Q: The target is 2-iminobutanoate/2-iminopropanoate deaminase: MFEVIDTGADPSDVPVSEAVRAGGLFWSVHVSEDPVTGEPVFGDIETQARRTLQNLEIAIRAAGGSLANVVQMQVFLTERADAPGMNRIYTEFFREPYPVRATVVVKELITPGLRIEVLAHAVLDSA

The starting binder is this nanobody: EVQLVESGGGLVQPGGSLRLSCVGSGRSISSYSMGWYRQAPGQEPEFLARIKTSGKIYYADSVKGRFTISRDLAKSTVYLQMDYLKPEDTAVYYCNARDSRWVFYAWGQGTQVTVSS

Predicted complex (target, then binder):
């Protein structure tokens, strides 16, 4: 059984939880969207990566953790050429020791114009 | 499956007003969260306003107080009333239908708004 994290977002019609916890474990998913309204935030990869990782930080803080609790990241990009810009922004949020990460290029995301999606897994009760 | 057609764009002087309309056909707009975006050449699309199926309304800060979204479900139409228009409001305006239960997006073809003297 898991608990849905209240991130401050308005209620959603999508059959998806943004973030959940079970015991000391945390899972979340984020894209470049306004954290309250869910409206897409378009732009270049740096704009979208920053918004996406800010949404992760909001969610994990709402669960009582921080980005330092993140142990695994899955990063989905729509363009290989976006990887350097994404990495530049990524290092504004994460530093040594880094979580494990898979980075892959996909054909497209469900919302047209979005360039990045992330899944995050964290261990909240470890320090 | 819903088709959207915007109208009401045109040339207007700074400080003027326009009312945009977006008519949905094929299906009633009552099942969709309806919104407005705009895009100027060389710019990314900018969110302006949304009216959710519940009737809850959101505005972008850049237009709050000047633009008003509304709808007439009997006519399957959503409106954007734009007041105190500025040259920076010049763009193509698009309406958007979103049905998150089906992860569906529909866009209209756009209507040009030009604000200049």
């Amino acid at each position: 059984m898991f608990e849905v994290i209240d991130t401050g977002a308005d209620p959603s019609d999508v059959p998806v939880s943004e973030a959940v916890r079970a015991g000391g474990l945390f899972w979340s998913v984020h894209v470049s969207e306004d954290p309250v309204t869910g409206e897409p935030v378009f732009g270049d990869i740096e704009t979208q990566a920053r918004r996406t990782l800010q949404n992760l930080e909001i969610a994990i803080r709402a669960a009582g953790g921080s980005l330092a609790n993140v142990v695994q990241m899955q990063v989905f990009l729509t363009e290989r050429a976006d990887a350097p810009g994404m990495n530049r922004i990524y290092t504004e949020f994460f530093r040594e020791p880094y979580p494990v990460r898979a980075t892959v290029v996909v054909k497209e995301l469900i919302t047209p114009g979005l360039r990045i999606e992330v899944l995050a897994h964290a261990v909240l009760d470890s320090a | 499956e819903v088709q959207l057609v915007e109208s009401g764009g045109g040339l207007v002087q700074p400080g003027g007003s326009l009312r945009l309309s977006c008519v949905g056909s094929g299906r009633s707009i009552s099942s969709y969260s309806m919104g407005w975006y705009r895009q100027a050449p060389g710019q990314e699309p900018e969110f302006l306003a949304r009216i959710k199926t519940s009737g809850k309304i959101y505005y972008a800060d850049s237009v709050k107080g000047r633009f008003t979204i509304s709808r007439d479900l009997a006519k399957s139409t959503v409106y954007l009333q734009m007041d105190y228009l500025k040259p920076e409001d010049t763009a193509v305006y698009y309406c958007n239908a979103r049905d998150s239960r089906w992860v569906f997006y529909a866009w209209g073809q756009g209507t040009q708004v030009t604000v200049s003297s």

A: Every structure and binding change here is a computational prediction, not an observation.

Q: Numbering each chain sequentially, do the binder substitutions R50Y, R101N and Y105L improve binding, or are they a liability?

A: They are a large predicted liability, so the start remains the parent sequence. Binder R50 forms a salt bridge with target E39, R101 grazes target D13, and Y105 hydrogen-bonds to target T111 while resting against P112. The variant has no reliable pose, but losing both the charge and the hydroxyl plausibly hurts.

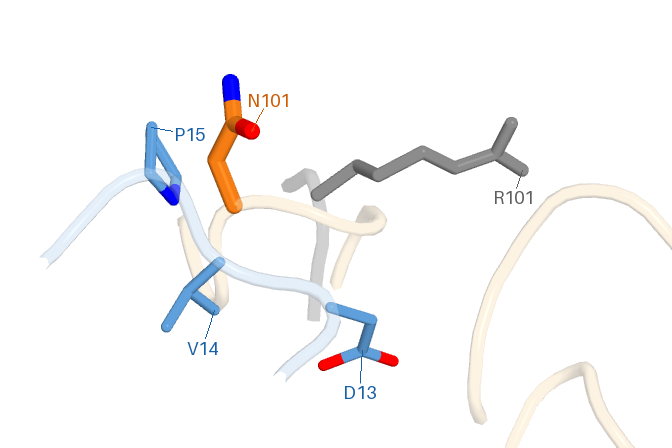
R101N near target D13, V14 and P15, with the old side chain gray, the new one orange and target residues blue. Throughout, dashed lines are the polar contacts of just the one model drawn; a bond that most other predictions lack is treated as absent in the text.

Q: Up, down or flat: how do D99K, R101V and Y105F affect binding?

A: Up, in the prediction, and this becomes the parent sequence. Unlike the arginine, V101 in CDR3 settles against target V31 and P40, and its backbone hydrogen-bonds to target T111. F105 loses the tyrosine's hydrogen bond but touches target P40 and T111, while K99 only brushes the target. Binder W102 also gains target V16 and V29. Better nonpolar packing probably helps, though no single substitution can take the credit.

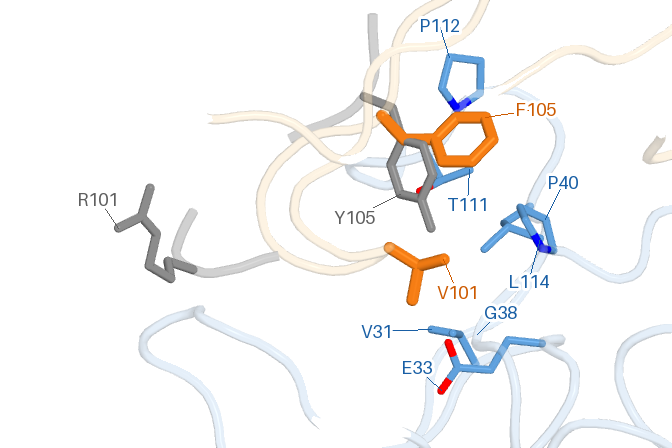
R101V and Y105F near target V31, P40 and T111, with the old binder laid onto the new pose.

Q: With R50K, K99W and F104I, would the binder hold on more firmly?

A: No, it is predicted to hold far less firmly. Binder K99 and F104 hardly reach the target, whereas R50 pairs with target E39. Lysine keeps the charge but may miss arginine's geometry, or tryptophan may crowd the loop. No dependable pose emerges to tell these apart.

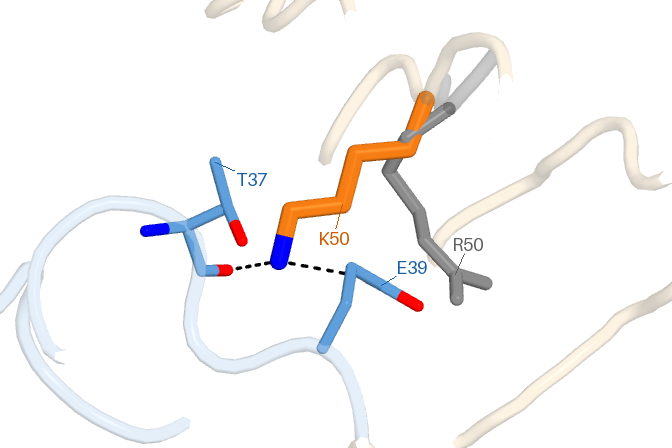
R50K beside target T37 and E39.

Q: Should W102F be considered a gain-of-binding variant?

A: Yes, it gains predicted binding and is carried forward. Binder W102 lies against target V16, V29, H30 and V31 and hydrogen-bonds to E117. Phenylalanine gives up that bond and V16, but keeps the other three and packs against target E18 and E117. Binder V101 also picks up target E33. This step isolates one substitution, and it suggests that the smaller ring fits this patch well enough to outweigh a hydrogen bond.

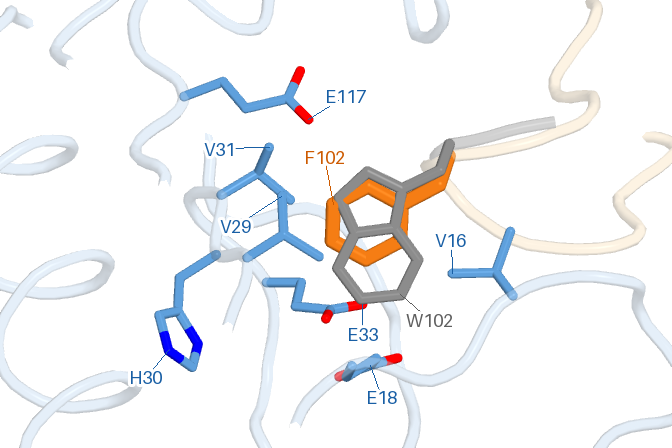
W102F among target E18, V29, H30, V31 and E117.

Q: Do R50N, R98Y and F102M help binding, or are they a liability?

A: A serious liability, as modelled. Both binder arginines form salt bridges with target E39, and their neutral replacements hydrogen-bond to it without balancing its charge. M102 keeps only target V29 and V31 from the ring's contacts. Either loss could contribute.

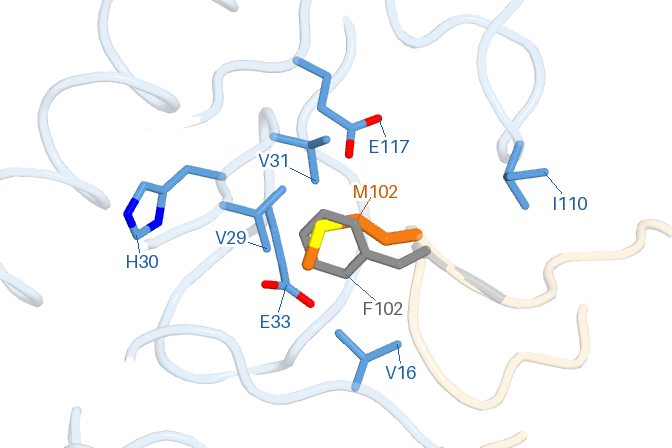
F102M near target V29, H30, V31 and E117.

Q: Is binding up, down or flat with S30K?

A: Flat, by prediction, so the parent sequence stays. Neither serine nor lysine at this CDR1 position makes lasting contact with the target, so the added charge appears to have no partner.

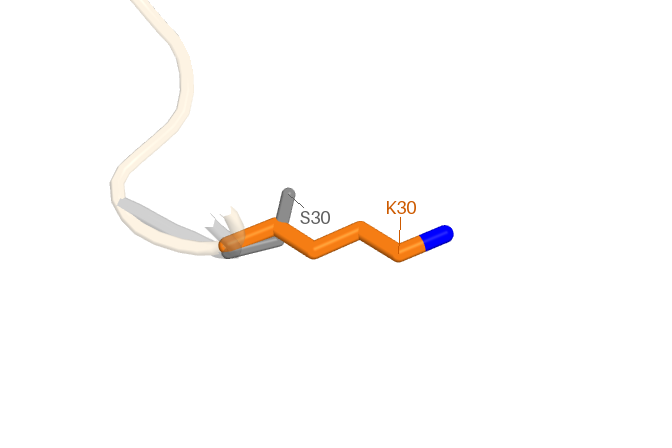
S30K, with no target residue close enough to draw.

Q: Would V101N, F102I and F104M give a firmer hold?

A: No, the computed hold is much weaker. Binder N101 adds hydrogen bonds to target E33 and G38 but loses V31. I102 touches target valines while losing E18, H30 and E117, and position 104 stays marginal. New polar bonds apparently do not make up for the lost packing.

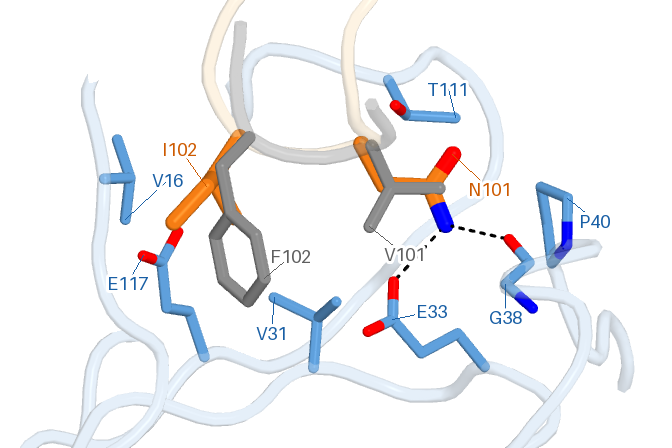
V101N and F102I near target V31, E33, G38 and E117.

Q: Do K99D, F102W and V103I make a gain-of-binding variant?

A: No, predicted binding falls sharply. The pose shifts, binder W102 loses the patch that phenylalanine occupies, and I103 leaves target V14, which D99 barely reaches. Tryptophan does occupy that patch in an earlier parent sequence, so its placement seems to depend on its neighbors.

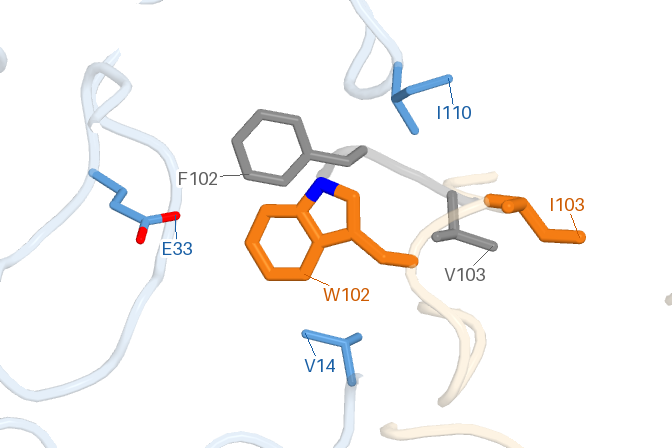
F102W and V103I near target V14, E33 and I110, with the old binder laid onto the new pose.

Q: Does S28N improve binding, or is it a liability?

A: Neither; it is predicted to be neutral, and the parent sequence is unchanged. This exchanges one small polar CDR1 residue for another, and neither engages the target steadily.

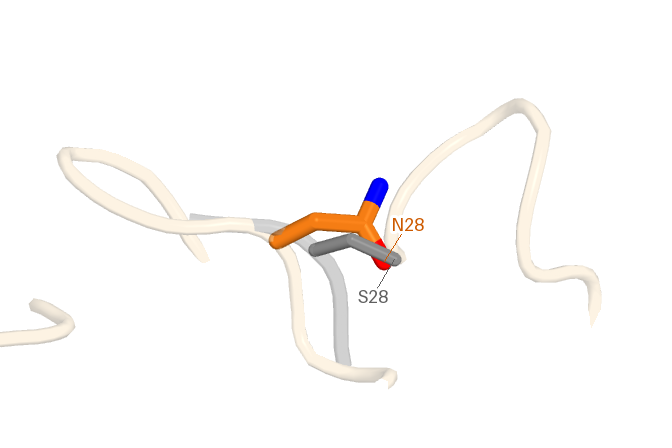
S28N, with no target residue near enough to show.

Q: Up, down or flat for R50N, V101D and F102W?

A: Far down in the prediction, with no trustworthy pose. The step removes the charge that pairs with target E39 and restores the less favored ring at binder position 102. It also puts a carboxylate where valine meets target V31, P40 and E33, probably a poor match for a nonpolar patch with an acidic edge.

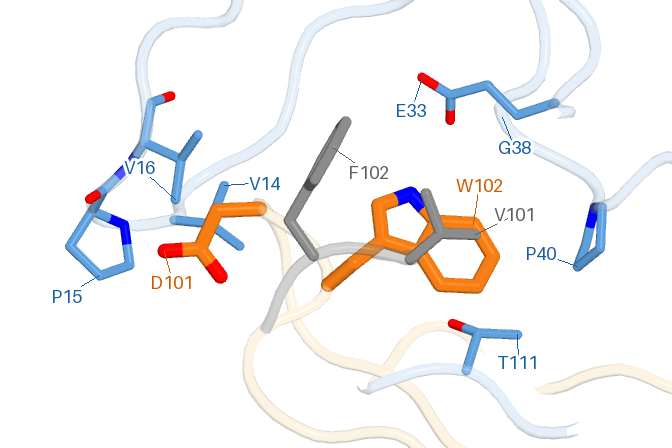
F102W and V101D near target V16, E33 and P40, with the variant laid onto the earlier design's pose.

Q: Would the binder grip more firmly with R50K, S100R and F105R?

A: No, a far looser grip is expected. In the parent sequence, R50 pairs with target E39, S100 sits against target V14, and F105 covers target P40 and T111. Long, charged arginines may suit those last two sites badly, but the variant cannot be placed with confidence.

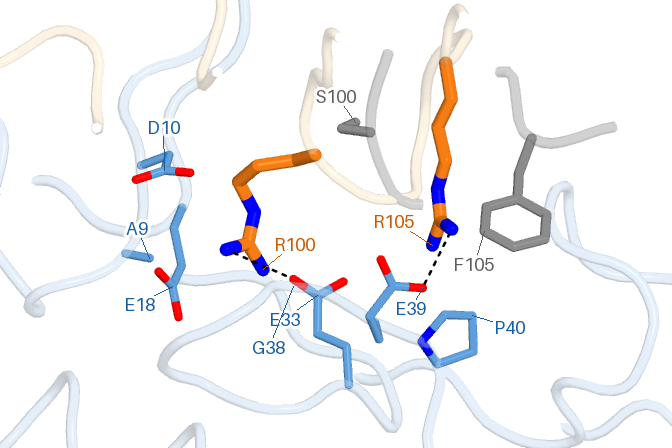
S100R and F105R with target D10, E18, E33, E39 and P40.

Q: Should K52R, K99I and V101P count as a gain?

A: No, they bring a large predicted loss. Binder R52 trades lysine's salt bridge with target D10 for hydrogen bonds to the target backbone. P101 keeps target V31 and the bond to T111 but loses E33 and P40, and binder Y58 lets go of target E39. Closer contact between I99 and target V14 does not seem to compensate.

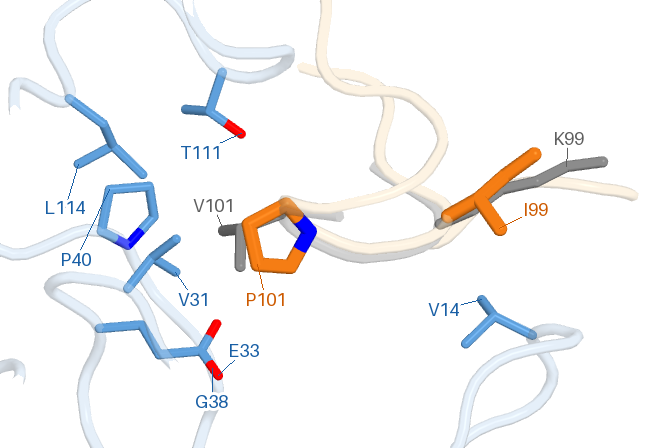
V101P and K99I near target V14, V31, P40 and T111.

Q: Are R98G, K99I and F102N an improvement or a liability?

A: A major liability in the model. Glycine erases binder R98's salt bridge to target E39 and its hydrogen bonds to the backbone of T37 and G38. N102 replaces the ring's broad packing with a hydrogen bond to target E117. I99 does lean on target V14, but two likely anchors are gone together.

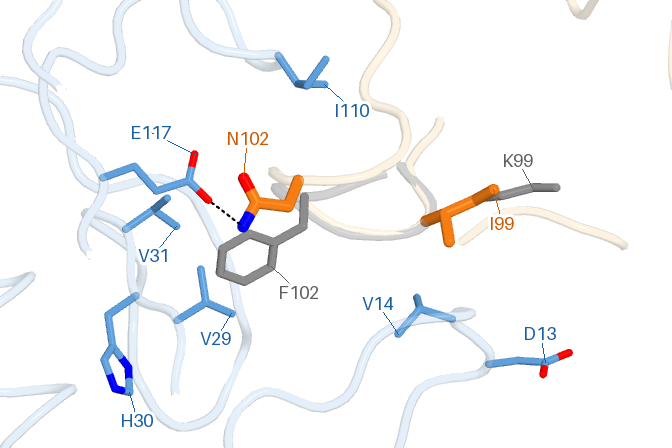
F102N and K99I near target V14, V29, V31 and E117.

Q: Do S28N, K56G and V101L send binding up, down or leave it flat?

A: Up, as computed, and all three enter the parent sequence. Binder L101 keeps valine's contacts with target V31, E33 and P40, and now packs against T111 as well as bonding to it. Framework Y37 of the binder gains target P40. N28 makes no steady contact, and G56 gives up only a glancing one with target D10. The longer leucine plausibly fills its site better. S28N is neutral alone, but K56G could share the credit.

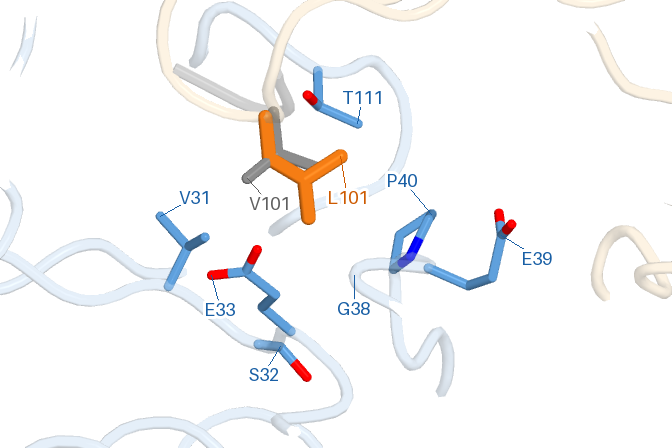
V101L among target V31, E33, P40 and T111.

Q: Would R98P, V103A and F104Q tighten the hold?

A: No, the predicted hold is far weaker, and no convincing pose appears. Proline cannot reproduce binder R98's bonds to target T37, G38 and E39, and it may distort CDR3. Alanine offers less surface where V103 meets target V14 and V16, while F104 has little contact to lose.

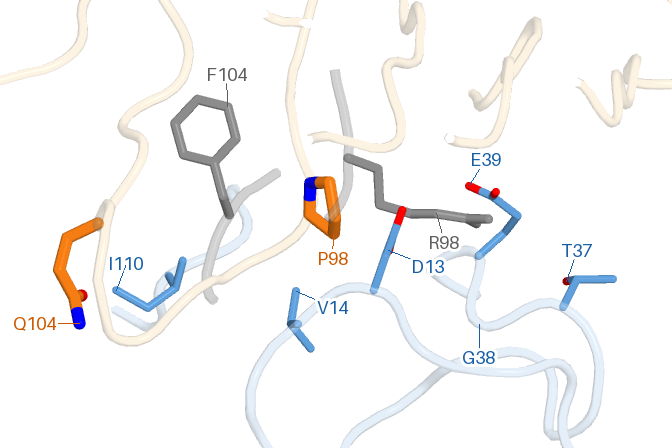
R98P and F104Q with target T37, G38, E39 and I110.

Q: Is the variant with L101D, F104W and F105Q a gain?

A: No, it loses heavily in predicted binding. Binder L101 and F105 both lie against target P40 and T111, and both become polar, while the peripheral F104 grows bulkier. Lost hydrophobic contact is a reasonable guess, though the variant's pose is too uncertain to show it.

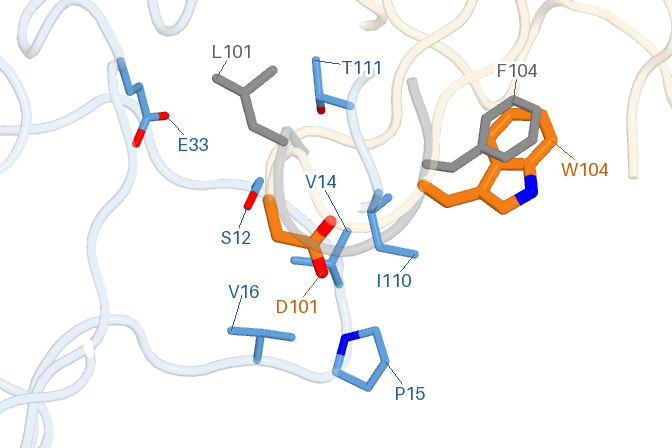
L101D and F104W near target V14, E33, I110 and T111, with the variant laid onto the earlier design's pose.

Q: Do R50S, K99I and L101I improve binding or impair it?

A: They are predicted to impair it greatly. Binder I101 retains leucine's contacts and adds target L114, so its contacts do not explain the drop. S50, however, has only a hydrogen bond in place of the salt bridge to target E39, and binder Y58 loses its bonds to target T37 and E39. I99 also touches target V14 more lightly than lysine does. The weakened network around E39 is the likeliest cause.

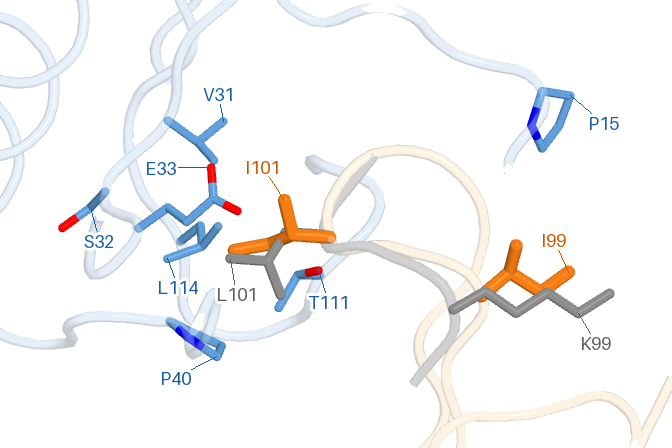
L101I and K99I near target P15, V31, P40 and L114.

Q: Up, down or flat with K99D, L101R and F102W?

A: Steeply down, by prediction. The pose moves, binder R101 and W102 sit outside the sites that leucine and phenylalanine fill, and D99 loses target V14. Binder R98 also loses its salt bridge to target E39. All three substitutions restore starting residues, which supports the idea that these positions together seat CDR3.

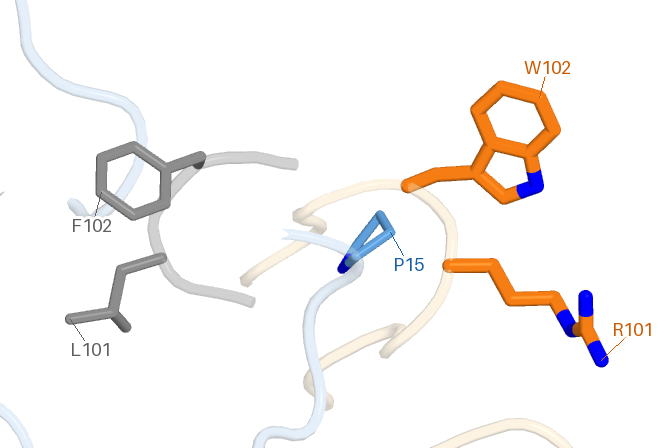
L101R and F102W near target P15, with the old binder laid onto the new pose.

Q: Which design comes out best overall?

A: The one carrying S28N, K56G, D99K, R101L, W102F and Y105F relative to the start. Its predicted binding is far better, and its interface is modelled with confidence.

Its sequence is: EVQLVESGGGLVQPGGSLRLSCVGSGRNISSYSMGWYRQAPGQEPEFLARIKTSGGIYYADSVKGRFTISRDLAKSTVYLQMDYLKPEDTAVYYCNARKSLFVFFAWGQGTQVTVSS

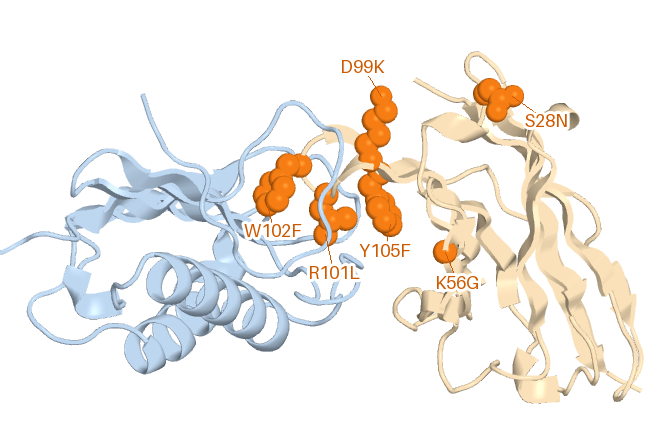
The whole final complex, with the target pale blue, the binder pale orange and side chains that differ from the start as orange spheres.

Q: What does this target want from a binder?

A: The predictions favor a hydrophobic stretch of CDR3 backed by positive charge. Binder position 101 suits an aliphatic residue such as leucine against target V31, P40 and T111. Position 102 suits phenylalanine against target V29, H30 and V31, the only gain isolated by a single substitution. Binder V103 and F105 extend that packing, and K99 rests on target V14.

On the polar side, the favored design surrounds target E39 with binder R50, R98, Y37 and Y58, and pairs binder K52 with target D10. Binder positions 28 and 30 tolerate the changes tried. The predictions argue against replacing either arginine, putting a charged or polar residue at 101, or giving up the rings at 102 and 105, though each of those warnings rests on substitutions made in combination.